Designing a minibinder for a papain-family peptidase domain

The target is a peptidase C1A papain C-terminal domain-containing protein from Euteleostomi.

Target sequence: VAITFCLPNGTCHYNPATRAATCSKFVELPYADEAALKDAVANIGPVSVAIDAKQPSFFLYRSGVYDDPRCTGDTNHAVLAIGYGTLDGKDFWLVKNSWGEYFGDKGYIRMSRNKGNHCGIASYGSYPQI

Starting binder: RIITLPPMYFGSDEDDEENRRRYGPSPEELSPEELAELERAAAEVREAMEKGRARPIDPDDRPDESPMEAQFRAQAEGRTVTFEID

Predicted complex (target, then binder):
């Protein structure tokens, strides 16, 4: 059985003759901390996040700042938080979805920010560290 | 079964006036019953797409495009597409 090992900073090693895998190191953000997520998006770059994308309103989203009170913290879909801002007084996360350029607004969805960790967006944020 | 899904928008007053004319009221403007019905239909279509049971009825059909891509493209182009579900 090949053994994979990773350095404390997440860098991993792979030997094709005796080892099975390589892994990347990641930094995990504090749970449900939208301020930490904002700092990471501003200072690091895109952050992998998990959201509740099962609400039908998410599937049908076309424009605006997505806000559905039935959205939960039970995350089920991985997306990329790439920015943030404010539209007509509503704070949002700019999120790139993996459903192609026709989904939502040119492949993006603006999701409510600073509204109680809406859809769990700040619950499980991470980014790679090289 | 035949289902057509409109897009939803969560816009500001003025930027969304054209969207209201093209797509109808925003989610906040629907009655609770209307919203529940739309959401049931959307959940049904999405599940069917994921299981390979939804087919678009669309004159602009693209054979390489998944049903989900067809829905999203129609939304982006200001059209609707109807789905036949097995």
């Amino acid at each position: 059985v090949a053994i994979t090992f990773c350095l404390p900073n997440g860098t991993c090693h792979y030997n094709p003759a005796t080892r099975a895998a390589t892994c990347s190191k990641f930094v995990e953000l504090p749970y449900a901390d939208e301020a930490a997520l904002k700092d990471a998006v501003a200072n690091i770059g895109p952050v992998s996040v998990a959201i509740d994308a099962k609400q039908p309103s998410f599937f049908l989203y076309r424009s605006g700042v997505y806000d559905d009170p039935r959205c939960t913290g039970d995350t089920n879909h991985a997306v990329l938080a790439i920015g943030y801002g404010t539209l007509d007084g509503k704070d949002f996360w700019l999120v790139k979805n993996s459903w192609g350029e026709y989904f939502g607004d040119k492949g993006y969805i603006r999701m409510s920010r600073n509204k109680g960790n809406h859809c769990g967006i700040a619950s499980y944020g991470s980014y790679p560290q090289i | 079964r035949i289902i057509t899904l409109p897009p939803m928008y969560f816009g500001s007053d003025e930027d969304d006036e054209e969207n209201r004319r093209r797509y109808g009221p925003s989610p906040e403007e629907l009655s609770p019953e209307e919203l529940a019905e739309l959401e049931r239909a959307a959940a049904e279509v999405r599940e069917a797409m994921e299981k390979g049971r939804a087919r678009p009825i669309d004159p602009d059909d693209r054979p390489d495009e998944s049903p989900m891509e067809a829905q999203f493209r129609a939304q982006a182009e200001g059209r609707t597409v109807t789905f036949e579900i097995d």

Every structure and binding outcome here comes from a computational prediction, not a measurement.

1. The first substitution is Q75→L in the binder's third helix, where the glutamine's backbone hydrogen-bonds to the target's R62. With this change, the predicted complex seems more loosely bound than the starting design, which remains the current lead. No reliable binding pose emerges. Leucine keeps the same backbone, so the likelier problem is the loss of a polar side chain.

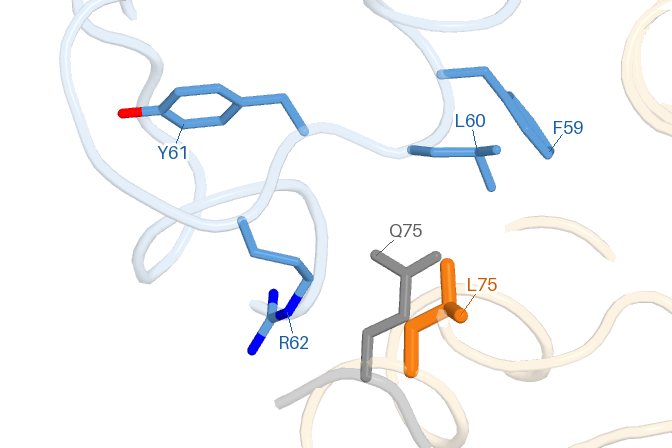
Q75→L near the target's F59, L60, Y61 and R62, with the old side chain in gray, the new one in orange and target residues in blue. Throughout, dashed lines are the polar contacts of just the one model drawn; the description keeps to bonds found in a majority of the models.

2. Next come F10→Y and F72→S. The binder's F10, in a loop, packs against the target's Y61, G64, V65 and Y66 and forms backbone hydrogen bonds with S63 and V65. Its F72, in the third helix, rests on the target's aromatic cluster of F59, W99, Y102 and F103. With both installed, the design is expected to be an inferior binder. Its placement is uncertain. Trading a large ring for serine looks costly, though the tyrosine may share the blame.

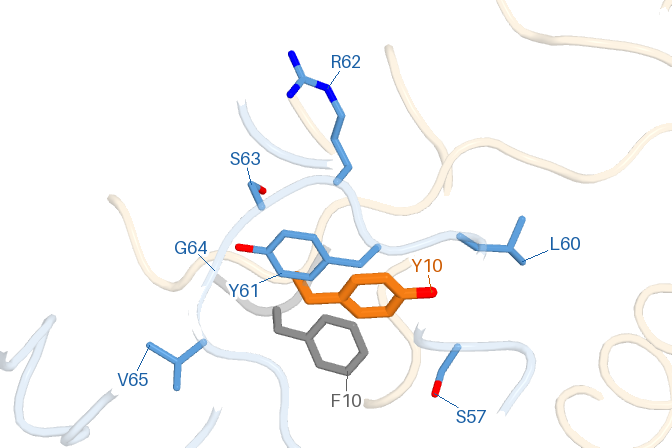
F10→Y, laid onto the earlier pose, beside target residues Y61 through V65.

3. This trial combines D16→N, M68→L, R73→N and Q75→L. The binder's D16, in the first helix, has no steady target contact. In its third helix, M68 touches the target's F59 and W99, R73 touches Y102, and Q75 hydrogen-bonds to R62. This variant is predicted to bind more loosely, and it finds no dependable pose. Q75→L was already unfavorable alone, so we learn little about the other substitutions.

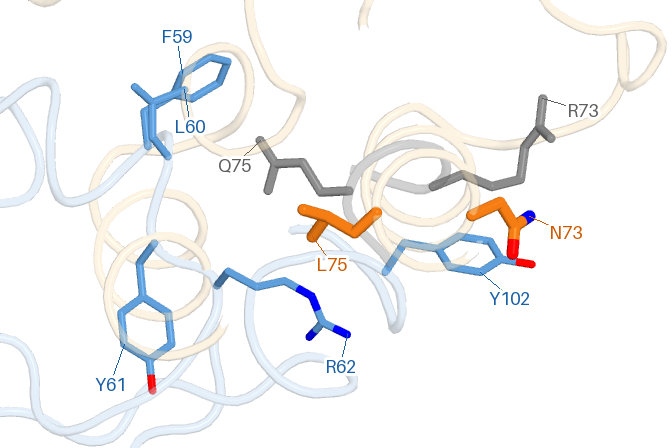
Q75→L and R73→N, laid onto the earlier pose, near the target's R62 and Y102.

4. A42→T changes a small residue in the binder's second helix that sits against the target's L60. With threonine there, the modelled complex seems less tightly bound. The pose is too uncertain to read, but a branched, polar side chain may crowd the leucine, and threonine also suits a helix less well than alanine.

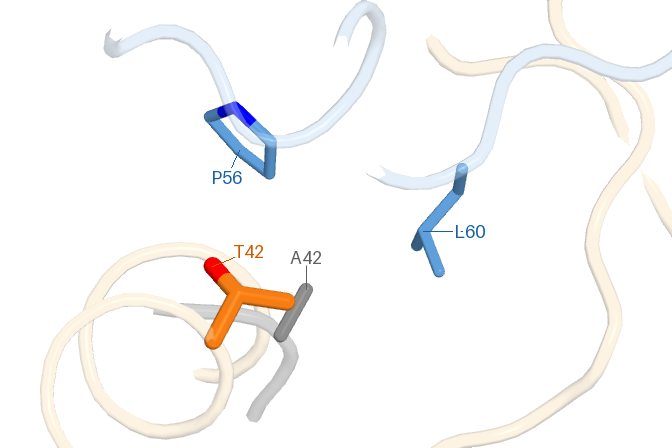
A42→T beside the target's P56 and L60.

5. E39→F is also in the second helix. The glutamate packs on the target's P56 and makes a salt bridge with R70, while lying near the like-charged D68. With phenylalanine installed, the prediction is a poorer binder, without a trustworthy pose. The salt bridge may be worth more than any relief from repulsion.

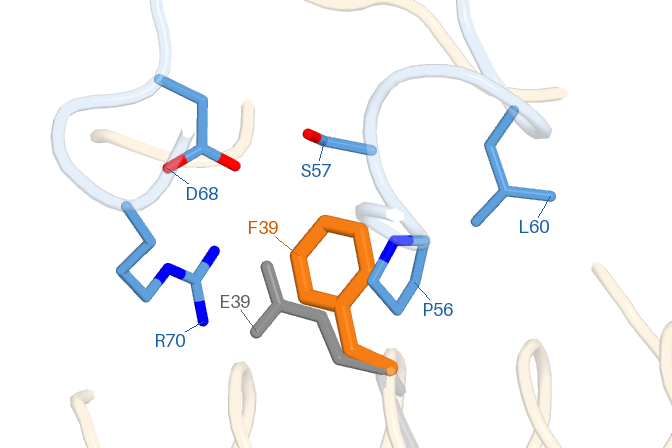
E39→F, laid onto the earlier pose, near the target's P56, D68 and R70.

6. E50→L and F72→R arrive together. The binder's E50, in the second helix, only grazes the target's K54, whereas F72 lies against the aromatic cluster. The pair is computed to loosen binding, and no clear pose results. A flexible, charged arginine is plausibly a poor stand-in for the ring, although its effect is not isolated.

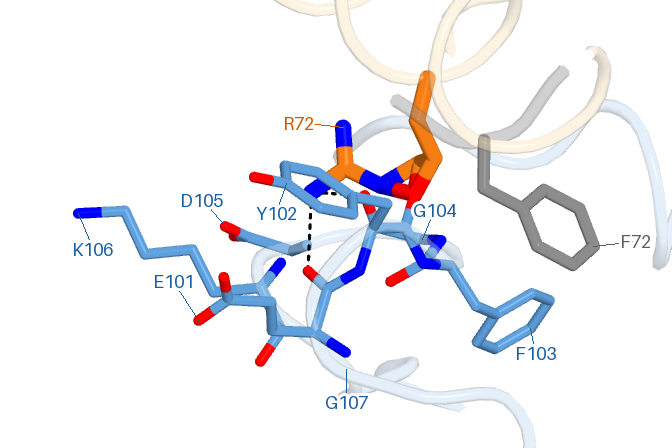
F72→R near the target's Y102, F103 and G104.

7. Here the substitutions are M8→F, M68→Q, F72→M and Q75→R. The binder's loop residue M8 packs on the target's S57 and L60, with backbone hydrogen bonds to L60 and R62. The rest are the third-helix residues that meet the aromatic cluster and the target's R62. With all four, the predicted complex seems more loosely bound. Its geometry is unresolved. Reduced packing on the target's rings could be responsible, but no single substitution can be blamed.

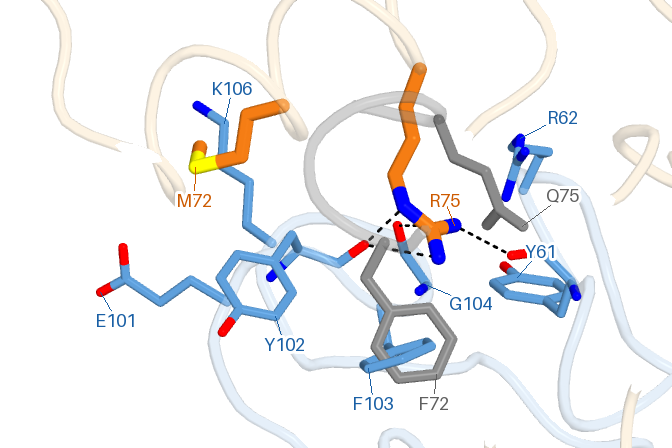
Q75→R and F72→M near the target's R62, Y102 and F103.

8. Q71→Y replaces a third-helix glutamine that lies against the target's F59. With tyrosine installed, the design is expected to be a superior binder, and it becomes the current lead. Y71 still packs on F59, probably offering it a broader, less polar surface. The gain comes even though the binder's F10 loses touch with the target's Y61, and its M68 with F59.

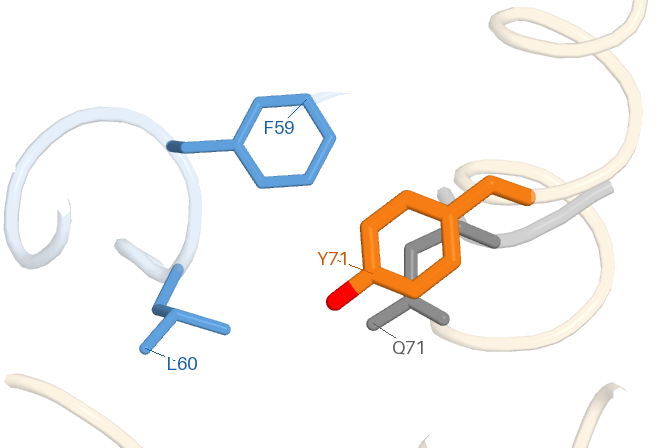
Q71→Y beside the target's F59 and L60.

9. The next pair is D61→G and A76→N. The binder's D61 is a loop residue with no lasting target contact, and A76, in the third helix, touches the target's Y102. This variant is predicted to bind more tightly, so both substitutions carry forward. N76 keeps the packing and adds a hydrogen bond to the backbone of Y102, while G61 stays off the interface. That bond is an appealing explanation, but a change in loop flexibility could also contribute.

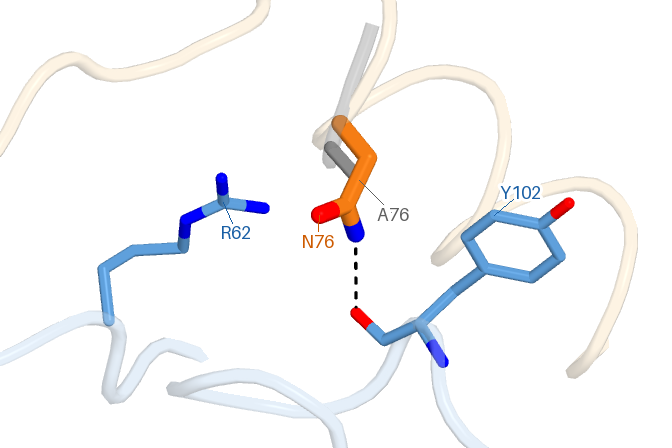
A76→N near the target's R62 and Y102.

10. R46→I alters the binder's second helix. The arginine hydrogen-bonds to the backbone of the target's A53 and packs on K54, F59 and W99, though K54 shares its positive charge. With isoleucine, the modelled complex seems far more loosely bound, and the current lead stands. No convincing pose appears. In this version of the binder, the arginine's reach and hydrogen bond may be hard to spare.

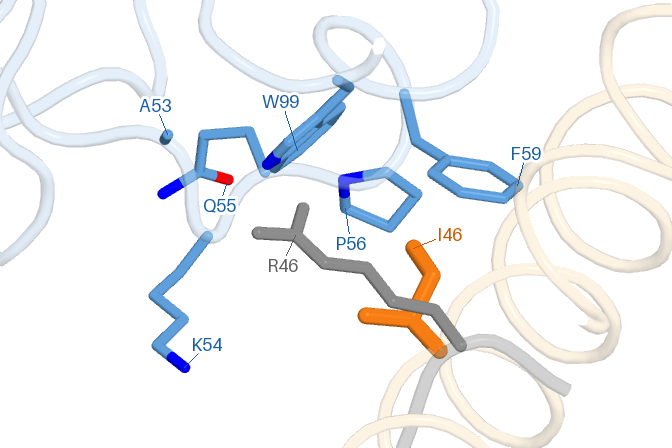
R46→I among the target's A53, K54, F59 and W99.

11. This trial combines P6→R, M8→F, R46→I and R62→L. In the binder's loops, P6 has no steady contact, M8 now only brushes the target's R62, and the binder's own R62 just reaches the target's Y102. R46 sits as before, against the target's A53, K54, F59 and W99. With these installed, the prediction is a better binder, and it becomes the current lead.

The pose shifts. F8 packs on the target's S57 and L60 and forms backbone hydrogen bonds with L60 and R62, while I46 meets P56 and F59. The binder's R6 skims L60, and its L62 makes no steady contact. Binder residues L5, P7 and F10 gain packing on the target's L60, R62 and G64, respectively. Meanwhile, binder L38 leaves L60, E39 leaves P56, and F10 loses its hydrogen bond to S63. Since R46→I was harmful alone, its companions apparently either offset the cost or create a fit that suits isoleucine.

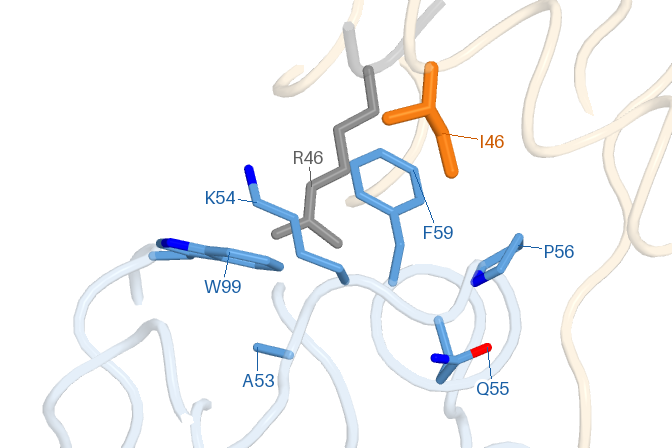
R46→I near the target's K54, P56, F59 and W99.

12. A41→E changes a second-helix position with no steady target contact. The variant is computed to bind more tightly and takes over as the current lead. E41 makes no steady contact either, so the interface contacts do not explain the gain.

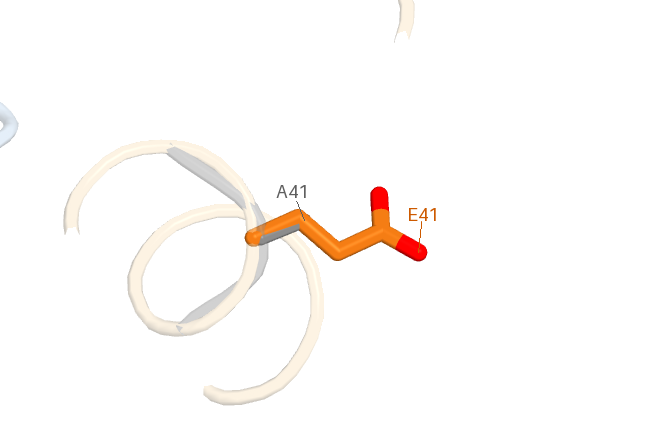
A41→E, with no target residue close enough to be drawn.

13. P7→V and F10→V both fall in a binder loop. P7 packs on the target's R62, and F10 lies against Y61, G64, V65 and Y66, with backbone hydrogen bonds to S63 and V65. With the two valines, the predicted complex seems much more loosely bound. No pose can be trusted. Losing proline's rigidity, phenylalanine's broad surface, or both may unsettle the backbone pairing.

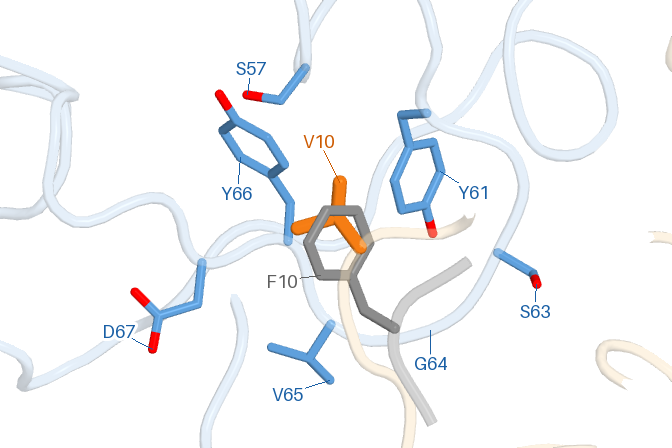
F10→V, laid onto the earlier pose, beside the target's Y61 and S63 through Y66.

14. F72→G removes the binder side chain that rests on the target's F59, W99, Y102 and F103. With glycine installed, the design is expected to be a far inferior binder. G72 makes only glancing contact with Y102. The binder's Q75 also loses its hydrogen bonds to the backbone of the target's Y102 and G104, and N76 slips off Y102. New contacts from binder E39, E69 and Y71 to the target's P56, Y102 and L60, respectively, do not compensate. The ring appears to hold its neighbors in place, and glycine may also weaken the helix.

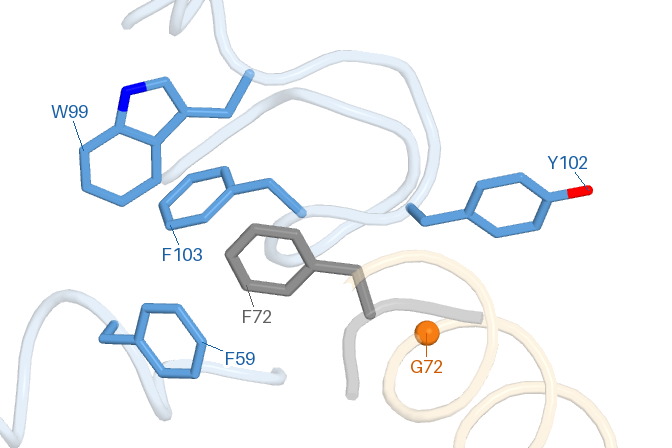
F72→G facing the target's F59, W99, Y102 and F103.

15. F72→Q puts a medium-sized polar side chain in place of the same ring against the aromatic cluster. This variant is predicted to bind far more loosely, with no settled pose. Glutamine is comfortable in helices, so the shared problem with glycine is probably the missing hydrophobic ring.

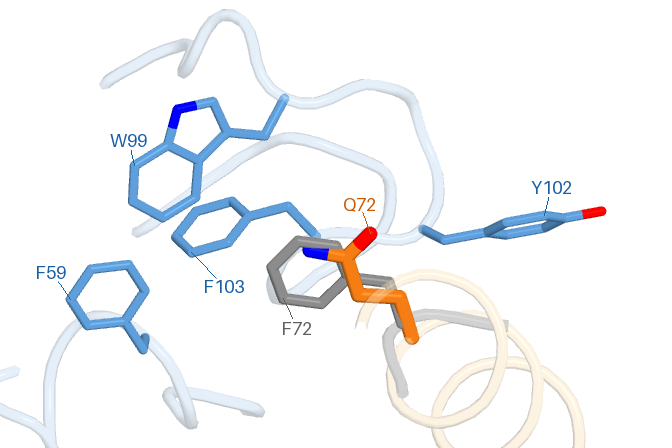
F72→Q facing the target's F59, W99, Y102 and F103.

16. F8→Y and E28→R change two binder loop positions. F8 packs on the target's S57 and L60 and pairs its backbone with L60 and R62, while E28 forms a salt bridge with the target's K90. With both changes, the modelled complex seems far more loosely bound. Y8 retains the phenylalanine's contacts, but R28 now places a positive charge near K90. Turning attraction into repulsion is the likelier cause, though a cost from tyrosine's hydroxyl cannot be excluded.

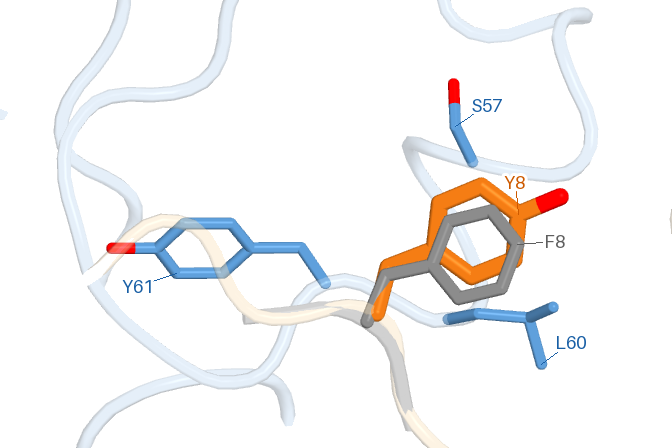
F8→Y beside the target's S57, L60 and Y61.

The best design overall comes from trial 12 and carries P6→R, M8→F, A41→E, R46→I, D61→G, R62→L, Q71→Y and A76→N. It is predicted to bind far better than the starting design, and its interface is modelled with confidence.

Final binder: RIITLRPFYFGSDEDDEENRRRYGPSPEELSPEELAELEREAAEVIEAMEKGRARPIDPDGLPDESPMEAYFRAQNEGRTVTFEID

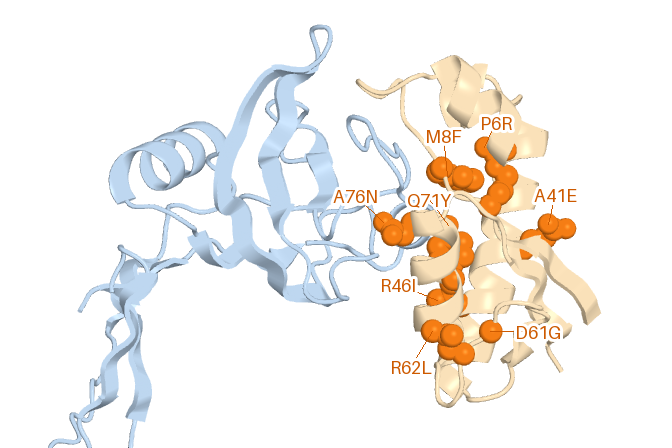
The whole final complex, with the target in pale blue, the binder in pale orange and side chains that differ from the start as orange spheres.

So what does this target want? Above all, the predictions favor hydrophobic cover for its F59, W99, Y102 and F103. Phenylalanine at binder position 72 is central, and every variant replacing it fares worse. Tyrosine at 71 covers the target's F59 and L60, with M49 and M68 also meeting F59. Position 42 prefers alanine to threonine beside the target's L60, and isoleucine at 46 is favored only with its accompanying substitutions.

The favored design also runs a loop along target residues L60 through Y66, with P7, F8 and F10 supplying packing and the phenylalanines pairing backbone to backbone. Polar residues complete the interface: the binder's S12 hydrogen-bonds to the target's S63, Q75 bonds to the backbone of Y102 and G104, and N76 sits against Y102. Glutamates at binder positions 28 and 39 meet the target's K90 and R70. The predictions argue against small or polar residues at 72 and against leucine at 75 or phenylalanine at 39. With less certainty, they also discourage valines at 7 and 10 together and a positive charge facing the target's K90.